Researcher: The target is an acyl-CoA-binding domain-containing protein 5-like protein, and the binder is an antibody Fv, with a heavy chain (HC) and a light chain (LC). These are the starting sequences.
Target: MPNLLSHPGSFQPTNEMMLKFYGFYKQATEGPCKLSRPGFWDPIGRYKWDAWSSLGDMTKEEAMIAYVEEIKKFIYLVDLVYL
Starting design, HC then LC: VH: QVQLVQSGAEVKKPGSSVKVSCKASGGASSSDGQGWVRQAPGQGLEWVGSVSRVFDTANYARKFQGRVTITADKSSNIAYMELTSLRFEDTAVYYCARDHITKTKDDDDEEEDYETVWGQGTTVTVSS VL: QSALTQPPSASGSPGQSVTISCTGTYNNGVKIKDVSWYQQHAGKVPKLMIFEDDKRASGVPDRFSGSKSGNTASLTVSGLQAEDEADYYCSSEIANRFELVFGGGTKLTVL

The predicted pose of the binder on its target:
Amino acid sequence: MPNLLSHPGSFQPTNEMMLKFYGFYKQATEGPCKLSRPGFWDPIGRYKWDAWSSLGDMTKEEAMIAYVEEIKKFIYLVDLVYL
Amino acid sequence: QVQLVQSGAEVKKPGSSVKVSCKASGGASSSDGQGWVRQAPGQGLEWVGSVSRVFDTANYARKFQGRVTITADKSSNIAYMELTSLRFEDTAVYYCARDHITKTKDDDDEEEDYETVWGQGTTVTVSS
Amino acid sequence: QSALTQPPSASGSPGQSVTISCTGTYNNGVKIKDVSWYQQHAGKVPKLMIFEDDKRASGVPDRFSGSKSGNTASLTVSGLQAEDEADYYCSSEIANRFELVFGGGTKLTVL
Repeated sequence: MPNLLSHPGSFQPTNEMMLKFYGFYKQATEGPCKLSRPGFWDPIGRYKWDAWSSLGDMTKEEAMIAYVEEIKKFIYLVDLVYL
Repeated sequence: QVQLVQSGAEVKKPGSSVKVSCKASGGASSSDGQGWVRQAPGQGLEWVGSVSRVFDTANYARKFQGRVTITADKSSNIAYMELTSLRFEDTAVYYCARDHITKTKDDDDEEEDYETVWGQGTTVTVSS
Repeated sequence: QSALTQPPSASGSPGQSVTISCTGTYNNGVKIKDVSWYQQHAGKVPKLMIFEDDKRASGVPDRFSGSKSGNTASLTVSGLQAEDEADYYCSSEIANRFELVFGGGTKLTVL
């Protein structure tokens, strides 16, 4: 759920959190990463690959649960910061 | 043998735009990513941005955000860098750069035969 | 201002060793990652010498070596030769910004 809130001073996910969302989503939908690691001149691709590839043999079901739990943490954190 | 050939030199006025092309040819292996680096006269190397063909995204150095667009044509071996709202300080040689992995006599885990392939450079001069 | 600090110059005599440093200093807390070193002779395109902190690129002599300790990377050139006279640039990824950055460069003179 990218960018759920858009108002002055809204809390946005860090790049680290966004990479976690991406990795879990890819694992949940496509399973373990089978792509080769992107080259040096593709820094954003290397970070995305690392986030997905690091999940190893995590099952699609486990990844979906992890994805949902990570989103819940972000939503709860936003509520705490902007109360 | 991978080669990167860039479009020719450009002379531009302040406030205009320039679009530099970079065509890859030759070679059996190349990365999905390609970077752009510039070098102003007498100055050092400065990363402008990169494009990822696998992830279909581009990212840019902060100082160029909003003025640069880097693209790659998936049906050809040509990448582009467009820089808008040109200033005198944008006068530089602009290089494209790409990974090249040479797997001559090794197993799949070896990256010792790794190099960067550079284009010849495109001189962009911003002058009134 | 670069997030990577290099000395502006370095020098040595033929046969000696010289070490060039590259330190992450921009916005305190910049952590260098996947450091590369490039050699550039006057009027030429850059050439990759070292990648991933300490691995030599294709065709690079073993007298060029890289290392990293803490937030400082080093390029050591041993057995200096006249042909080593060039500008040397480090580069690194910047954590959490998907960016690459170059150091300001070091002019190596062989005396």
How does the starting design sit? I take it residues are numbered straight along each chain.

Modeller: They are. Keep in mind that every structure and every binding verdict here is computed, not measured in a laboratory. In the model, the target's Trp41 is enclosed by both chains: HC Val37, Ala97, Thr116 and Trp118 on one side, LC Tyr38, Leu100 and Phe102 on the other. HC Asp99 hydrogen-bonds to the target's backbone at Phe40 and Trp41. HC Phe55 rests on target Tyr22, Gly45 and Lys48. On the light chain, Asp34, Glu52 and Glu93 form salt bridges with target Arg46, while Phe98 lies against Asn15, Leu19, Ile44 and Tyr47.

Researcher: Start with HC Ile101Phe, in CDR-H3. Does this replacement help or hurt?

Modeller: It is predicted to help, plainly, so this design becomes the template. Ile101 has no steady contact with the target; Phe101 lies against target Gly39. LC Glu52 also gains a salt bridge with target Arg37. A likely reason is that the larger aromatic ring reaches a surface the isoleucine misses.

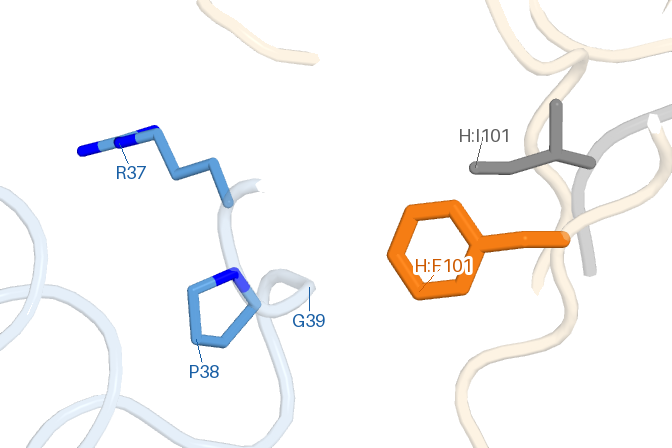
HC Ile101Phe, with the old side chain in gray, the new one in orange and target residues Arg37, Pro38 and Gly39 in blue. In every panel, a dashed line is a polar contact in that particular model; only those that persist from model to model count as bonds in the text.

Researcher: Next, HC Phe55Trp in CDR-H2. Is predicted binding to the target preserved, improved or reduced?

Modeller: Preserved, by the prediction, and the template stays. Phe55 sits on target Gly45 and Lys48; Trp55 keeps both and adds Tyr22. One aromatic ring replaces another, which probably explains why so little changes.

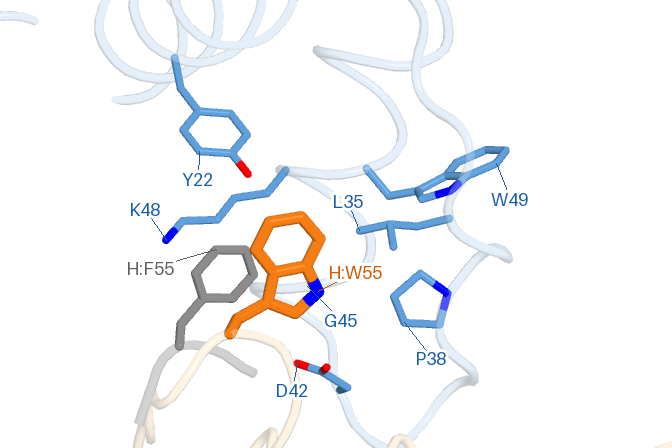
HC Phe55Trp beside target residues including Tyr22, Gly45 and Lys48.

Researcher: Now LC Ala95Val/Phe98Leu, both in CDR-L3. Is this design predicted to bind the target more or less avidly than the template?

Modeller: Equally avidly, as far as the model can tell; the template is unchanged. Val95 only grazes target Tyr47, as Ala95 does. Leu98 keeps Asn15 and Tyr47 but gives up Leu19 and Ile44. LC Glu93 now leans on Tyr47, which may offset part of that loss.

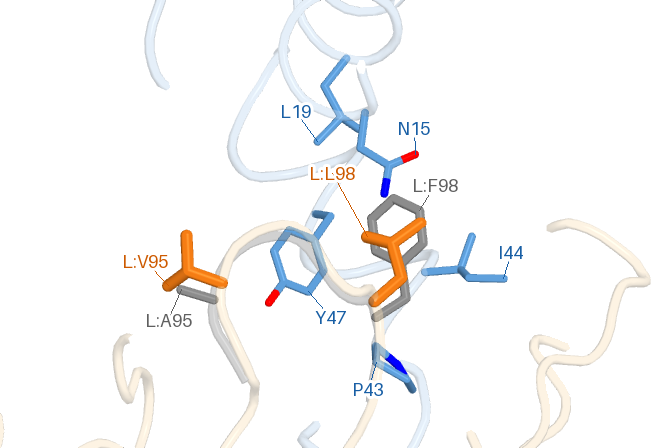
LC Ala95Val/Phe98Leu near target Asn15, Leu19, Ile44 and Tyr47.

Researcher: Label HC Thr57Leu/HC Asn59Gln/LC Leu100Tyr, two CDR-H2 positions and one in CDR-L3: predicted gain, loss or neutral?

Modeller: A predicted loss, so the template stays. Leu57 still meets target Ile44, as Thr57 does. Gln59 loses Asn59's hold on Ile44, and Tyr100 keeps Phe40 and Pro43 but not Trp41, which Leu100 covers. The hydrogen bonds from HC Ser50 and Ser52 to Trp41 and Asp42 also vanish. Weaker cover of Trp41 may contribute, but the three replacements can't be separated.

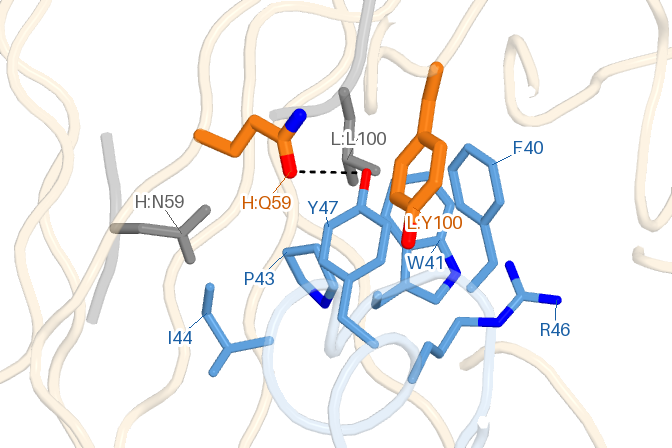
HC Asn59Gln and LC Leu100Tyr, with target Trp41, Pro43, Ile44 and Tyr47 among the residues drawn.

Researcher: Compare HC Gly33His/Phe101His, in CDR-H1 and CDR-H3, with the template. Which is predicted to bind more tightly?

Modeller: The template, by a large margin, and it stays. Gly33 lightly touches target Trp41 and Asp42, and Phe101 rests on Gly39. With both histidines, the model can't place the interface reliably, so there are no new contacts to interpret. Nor can the blame be assigned to either one.

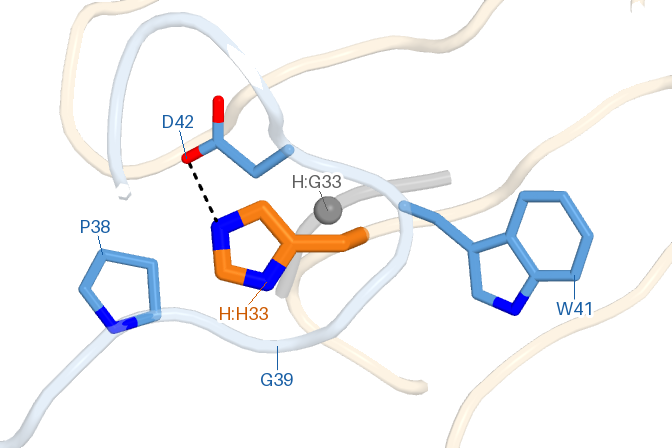
HC Gly33His beside target Pro38, Gly39, Trp41 and Asp42.

Researcher: Does HC Ser52Asn/LC Asp34Tyr/LC Glu93Asp help or hurt? These lie in CDR-H2, CDR-L1 and CDR-L3.

Modeller: It is predicted to hurt, and the template holds. Asn52 keeps the hydrogen bond to target Asp42. Asp34 loses its salt bridges with Arg37 and Arg46 when it becomes Tyr34, which lies against both and hydrogen-bonds to Asp50. Asp93 touches Tyr47 but no longer pairs with Arg46. Losing negative charge opposite two arginines is a plausible cause, though no single replacement is isolated.

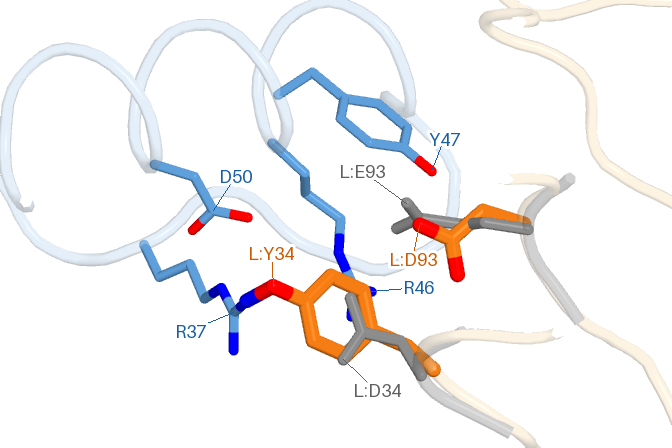
LC Asp34Tyr/Glu93Asp around target Arg37, Arg46, Tyr47 and Asp50.

Researcher: Take HC Ser52Tyr/LC Arg97Phe/LC Phe98Val, one CDR-H2 position and two in CDR-L3. Is predicted binding preserved, improved or reduced?

Modeller: Reduced, according to the prediction, so the template stays. Tyr52 swaps Ser52's hydrogen bond to target Asp42 for contact with Asp42, Pro43 and Ile44. Phe97 finds nothing steady, and Val98 loses all four of Phe98's partners: Asn15, Leu19, Ile44 and Tyr47. Valine is perhaps too small to reach them, but the replacements came together.

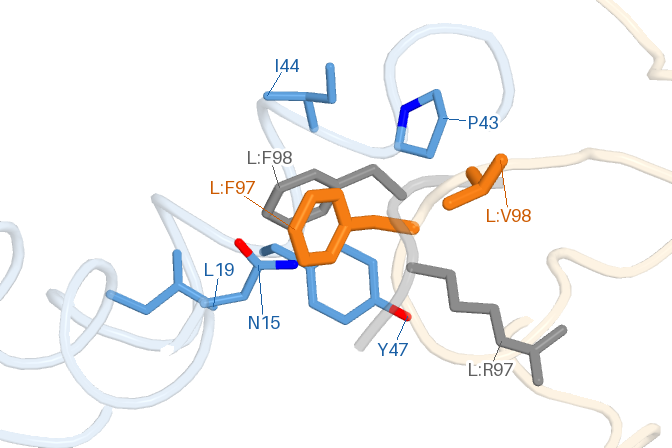
LC Arg97Phe/Phe98Val near target Asn15, Leu19, Ile44 and Tyr47.

Researcher: Is HC Gly33Thr/LC Glu93Gln, in CDR-H1 and CDR-L3, predicted to bind more or less avidly than the template?

Modeller: Less avidly, in the model; the template is kept. Thr33 makes fuller contact with target Trp41 and Asp42 than Gly33 does. Gln93 trades the salt bridge with Arg46 for a hydrogen bond. Elsewhere, HC Asp99 and Thr116 each lose a hydrogen bond to Trp41. Glutamine carries no charge to offer the arginine, which may matter, but the share due to Thr33 is unknown.

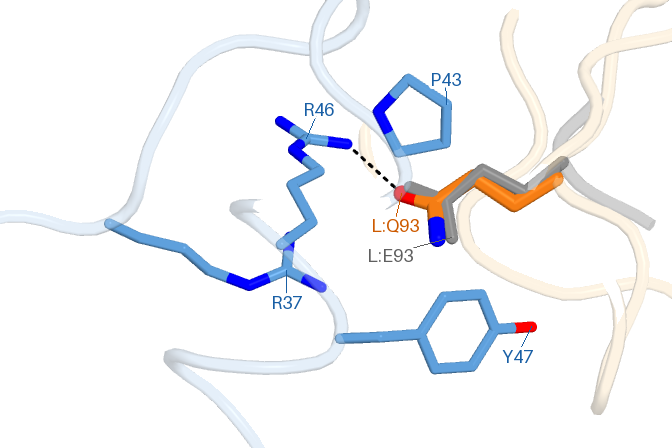
LC Glu93Gln facing target Arg37, Pro43, Arg46 and Tyr47.

Researcher: Label LC Phe98Ser/Leu100Ile, both in CDR-L3: predicted gain, loss or neutral?

Modeller: A plain predicted gain, and this design is the new template. Ser98 retains only target Ile44 of Phe98's four partners, while Ile100 keeps Phe40, Trp41 and Pro43 just as Leu100 does. Several contacts elsewhere disappear too, including LC Asp34's salt bridge with Arg37. The contacts don't account for this gain, and neither replacement can claim it.

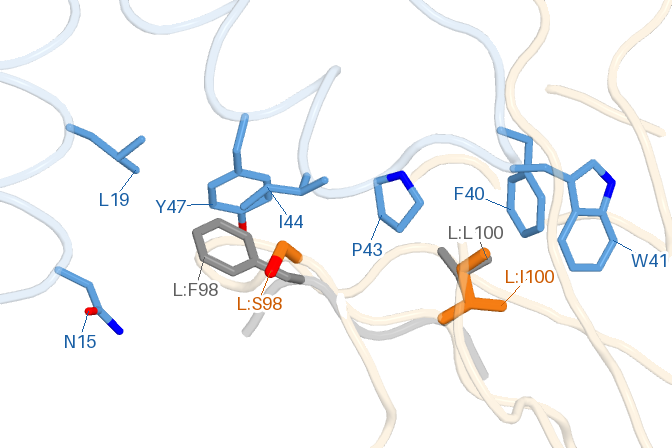
LC Phe98Ser/Leu100Ile with target residues including Asn15, Leu19, Trp41 and Ile44.

Researcher: Compare HC Gly33Ala/LC Arg97Asn, in CDR-H1 and CDR-L3, with the new template. Which is predicted to bind more tightly?

Modeller: The template, by far, so it remains. Ala33 presses on target Trp41 and Asp42, which Gly33 only brushes. Asn97 loses the backbone hydrogen bond that Arg97 makes to Tyr47, and HC Thr116 loses its hydrogen bond to Trp41. Even one added methyl group may crowd this spot, though the pair leaves that unproven.

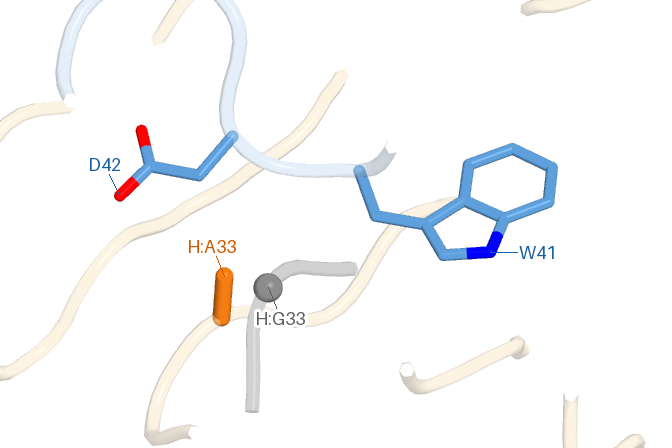
HC Gly33Ala against target Trp41 and Asp42.

Researcher: Does HC Phe55Trp/LC Arg97Asn/LC Ser98Phe help or hurt, with one replacement in CDR-H2 and two in CDR-L3?

Modeller: Neither, by the prediction; the template stays. Trp55 keeps target Tyr22, Gly45 and Lys48 but drops Trp49. Asn97 again lacks the backbone hydrogen bond to Tyr47. Phe98 regains Asn15, Leu19 and Tyr47 alongside Ile44. Asn97 is tolerated in this company, which hints that Ala33 does more of the harm in the previous design, without proving it.

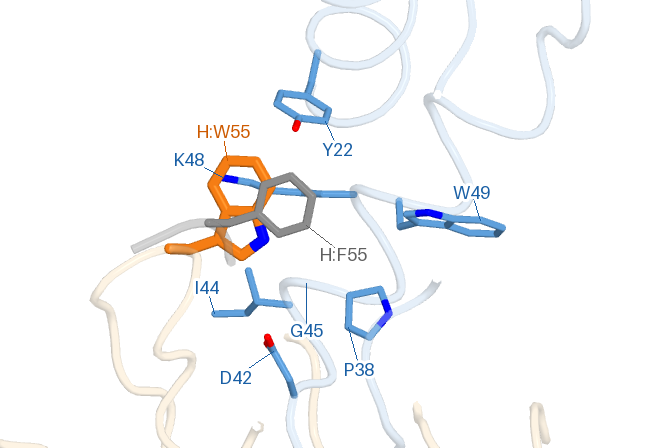
HC Phe55Trp among target residues including Tyr22, Gly45, Lys48 and Trp49.

Researcher: HC Thr116Asn is a single replacement in CDR-H3. Is predicted binding preserved, improved or reduced?

Modeller: Sharply reduced, in the prediction, and the template stays. Yet Asn116 shows the same hydrogen bond to target Trp41 and the same contact with its side chain as Thr116. Two light-chain salt bridges even appear, from Asp34 to Arg37 and Glu52 to Arg46. The contacts leave this large loss unexplained.

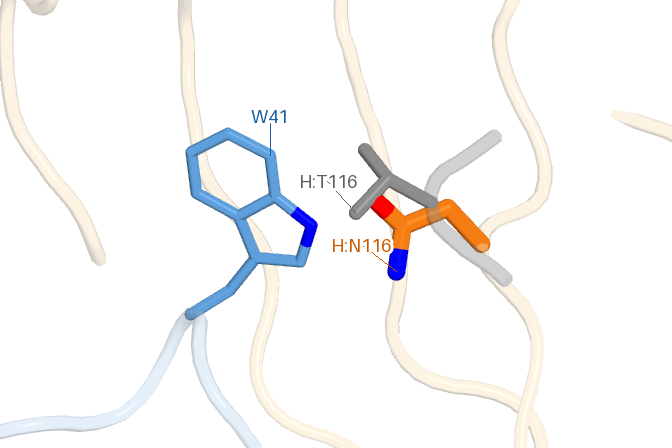
HC Thr116Asn beside target Trp41.

Researcher: Now LC Glu93Leu alone, in CDR-L3. Is it predicted to bind more or less avidly than the template?

Modeller: Equally avidly, by computation, so the template is unchanged. Glu93's salt bridge with target Arg46 goes, and Leu93 instead lies against Phe40, Arg46 and Tyr47. Backbone hydrogen bonds from LC Asn96 and Arg97 to Tyr47 are lost, while LC Asp34 regains Arg37. Greasy contact probably makes up for the missing charge.

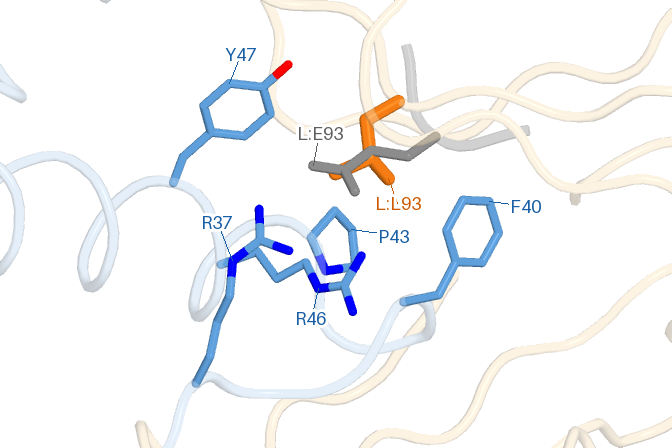
LC Glu93Leu near target Phe40, Arg46 and Tyr47.

Researcher: Label LC Asn96Asp, also in CDR-L3: predicted gain, loss or neutral?

Modeller: Predicted neutral; the template stays. The backbone of residue 96 hydrogen-bonds to target Tyr47 with either side chain. Since the backbone makes that contact, the change of side chain may simply matter little.

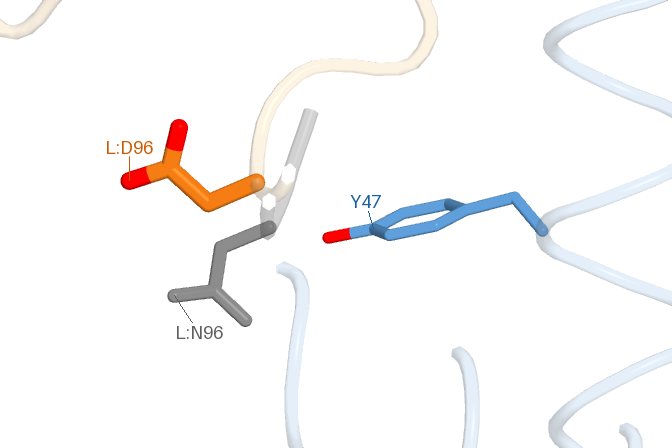
LC Asn96Asp beside target Tyr47.

Researcher: Compare HC Asp99Glu/LC Ile94Leu, in CDR-H3 and CDR-L3, with the template. Which is predicted to bind more tightly?

Modeller: The template, so it is kept. Asp99 hydrogen-bonds to the target's backbone at Phe40 and Trp41; Glu99 reaches only that of Gly39 and leaves Trp41. Leu94 gains a backbone hydrogen bond to Tyr47. The longer acid may fit this site less well, though Leu94 could share the blame.

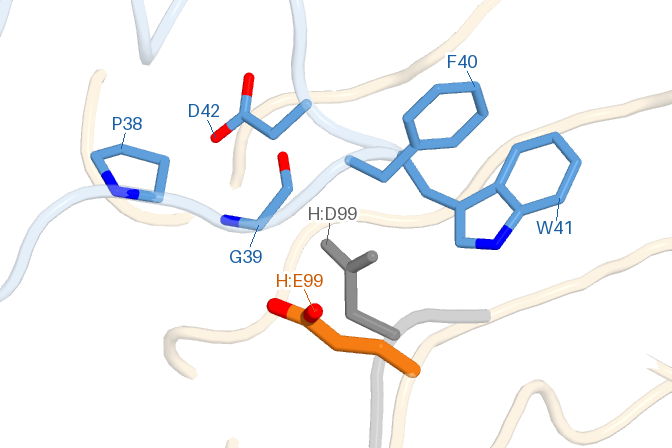
HC Asp99Glu with target Gly39, Phe40 and Trp41 among the residues drawn.

Researcher: Does HC Phe101Tyr/LC Ser92His/LC Ile94Val help or hurt? The first is in CDR-H3, the others in CDR-L3.

Modeller: Neither, the model says, and the template stays. Tyr101 touches target Gly39 more lightly than Phe101 does. His92 still just meets Phe40, and Val94 loses Ile94's slight contact with Tyr47. All three positions are marginal here, which fits the flat result.

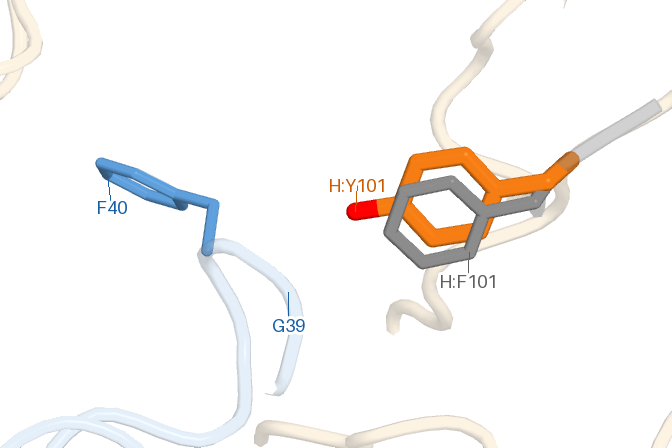
HC Phe101Tyr near target Gly39 and Phe40.

Researcher: Take LC Glu93Leu/Ala95Leu/Ser98Phe, all in CDR-L3. Is predicted binding preserved, improved or reduced?

Modeller: Plainly improved, by the prediction, and this design becomes the template. Leu93 gives up the salt bridge with target Arg46 to cover Phe40, Pro43, Arg46 and Tyr47. Leu95 rests on Asn15, Glu16 and Tyr47, where Ala95 merely grazes Tyr47, and its backbone hydrogen-bonds to Asn15 and Tyr47. Phe98 recovers Asn15, Leu19 and Tyr47. A broader greasy surface is the likely reason. Leu93 alone is neutral, so the gain needs something more, but Leu95 and Phe98 aren't separated.

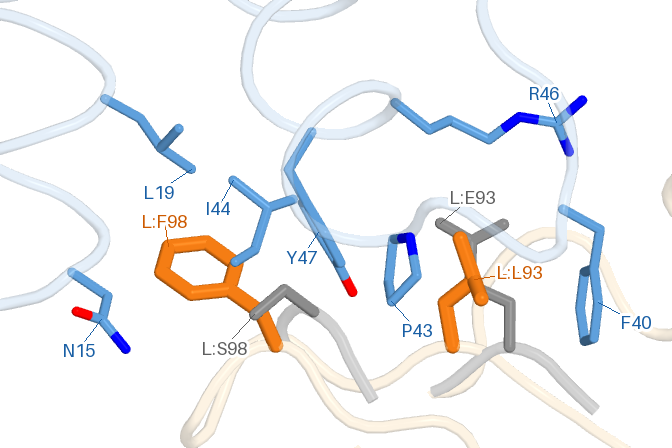
LC Glu93Leu/Ser98Phe with target residues including Asn15, Leu19, Ile44 and Tyr47.

Researcher: And HC Gln34Ser/Phe55Trp, in CDR-H1 and CDR-H2: more or less avidly than the template, by prediction?

Modeller: Equally avidly, in the model, so the template stays. Ser34 touches target Trp41 as faintly as Gln34. Trp55 has no steady contact, whereas Phe55 holds Gly45 and Lys48. Why that loss costs nothing isn't clear from the contacts.

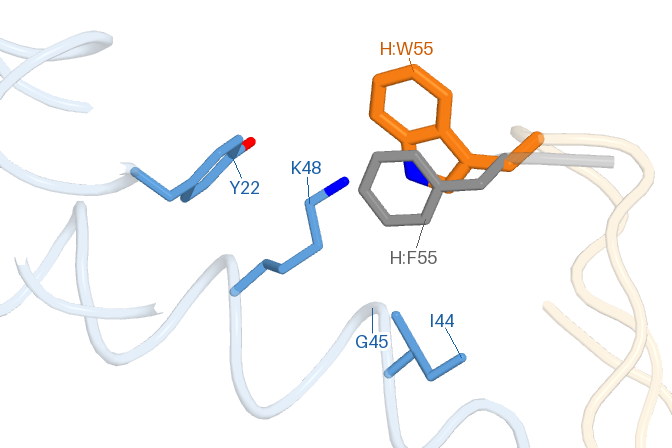
HC Phe55Trp beside target Tyr22, Ile44, Gly45 and Lys48.

Researcher: Which design finishes best?

Modeller: The one with LC Glu93Leu/Ala95Leu/Ser98Phe. It is predicted to bind far better than the starting design, from which it differs by HC Ile101Phe and LC Glu93Leu, Ala95Leu and Leu100Ile; LC residue 98 is phenylalanine again.
Final design, HC then LC: VH: QVQLVQSGAEVKKPGSSVKVSCKASGGASSSDGQGWVRQAPGQGLEWVGSVSRVFDTANYARKFQGRVTITADKSSNIAYMELTSLRFEDTAVYYCARDHFTKTKDDDDEEEDYETVWGQGTTVTVSS VL: QSALTQPPSASGSPGQSVTISCTGTYNNGVKIKDVSWYQQHAGKVPKLMIFEDDKRASGVPDRFSGSKSGNTASLTVSGLQAEDEADYYCSSLILNRFEIVFGGGTKLTVL

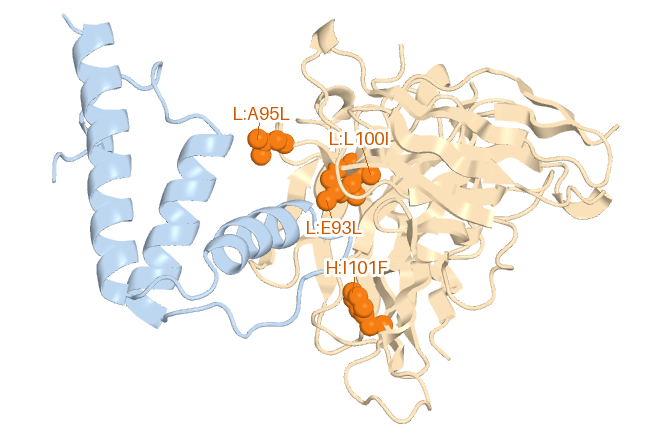
The whole final complex, target pale blue and binder pale orange, with the side chains that differ from the start as orange spheres.

Researcher: What does this target want from a binder?

Modeller: The predictions favor a snug pocket around the target's Trp41. On the heavy chain, keep Thr116, since asparagine alone costs a great deal. Keep Gly33 as well: histidine, threonine and alanine all appear in losing designs, though never alone. Asp99 and Ser52 also look best left as they are, with the same caveat. Position 101 suits phenylalanine, and position 55 accepts phenylalanine or tryptophan.

On the light chain, the predictions favor greasy side chains in CDR-L3 facing target Asn15, Leu19, Phe40, Ile44 and Tyr47: leucine at 93 and 95, phenylalanine at 98, isoleucine or leucine at 100. Position 98 isn't strict, because serine sits in one improved design. Acids at LC 34 and 52 suit target Arg37 and Arg46; tyrosine at 34 appears only in a losing combination.

What to avoid, then, is bulk at HC 33, and giving up charge at LC 93 without greasy contact in return: aspartate and glutamine there occur only in losing designs, while leucine holds its own. Contact counts alone are a poor guide, as HC Thr116Asn shows.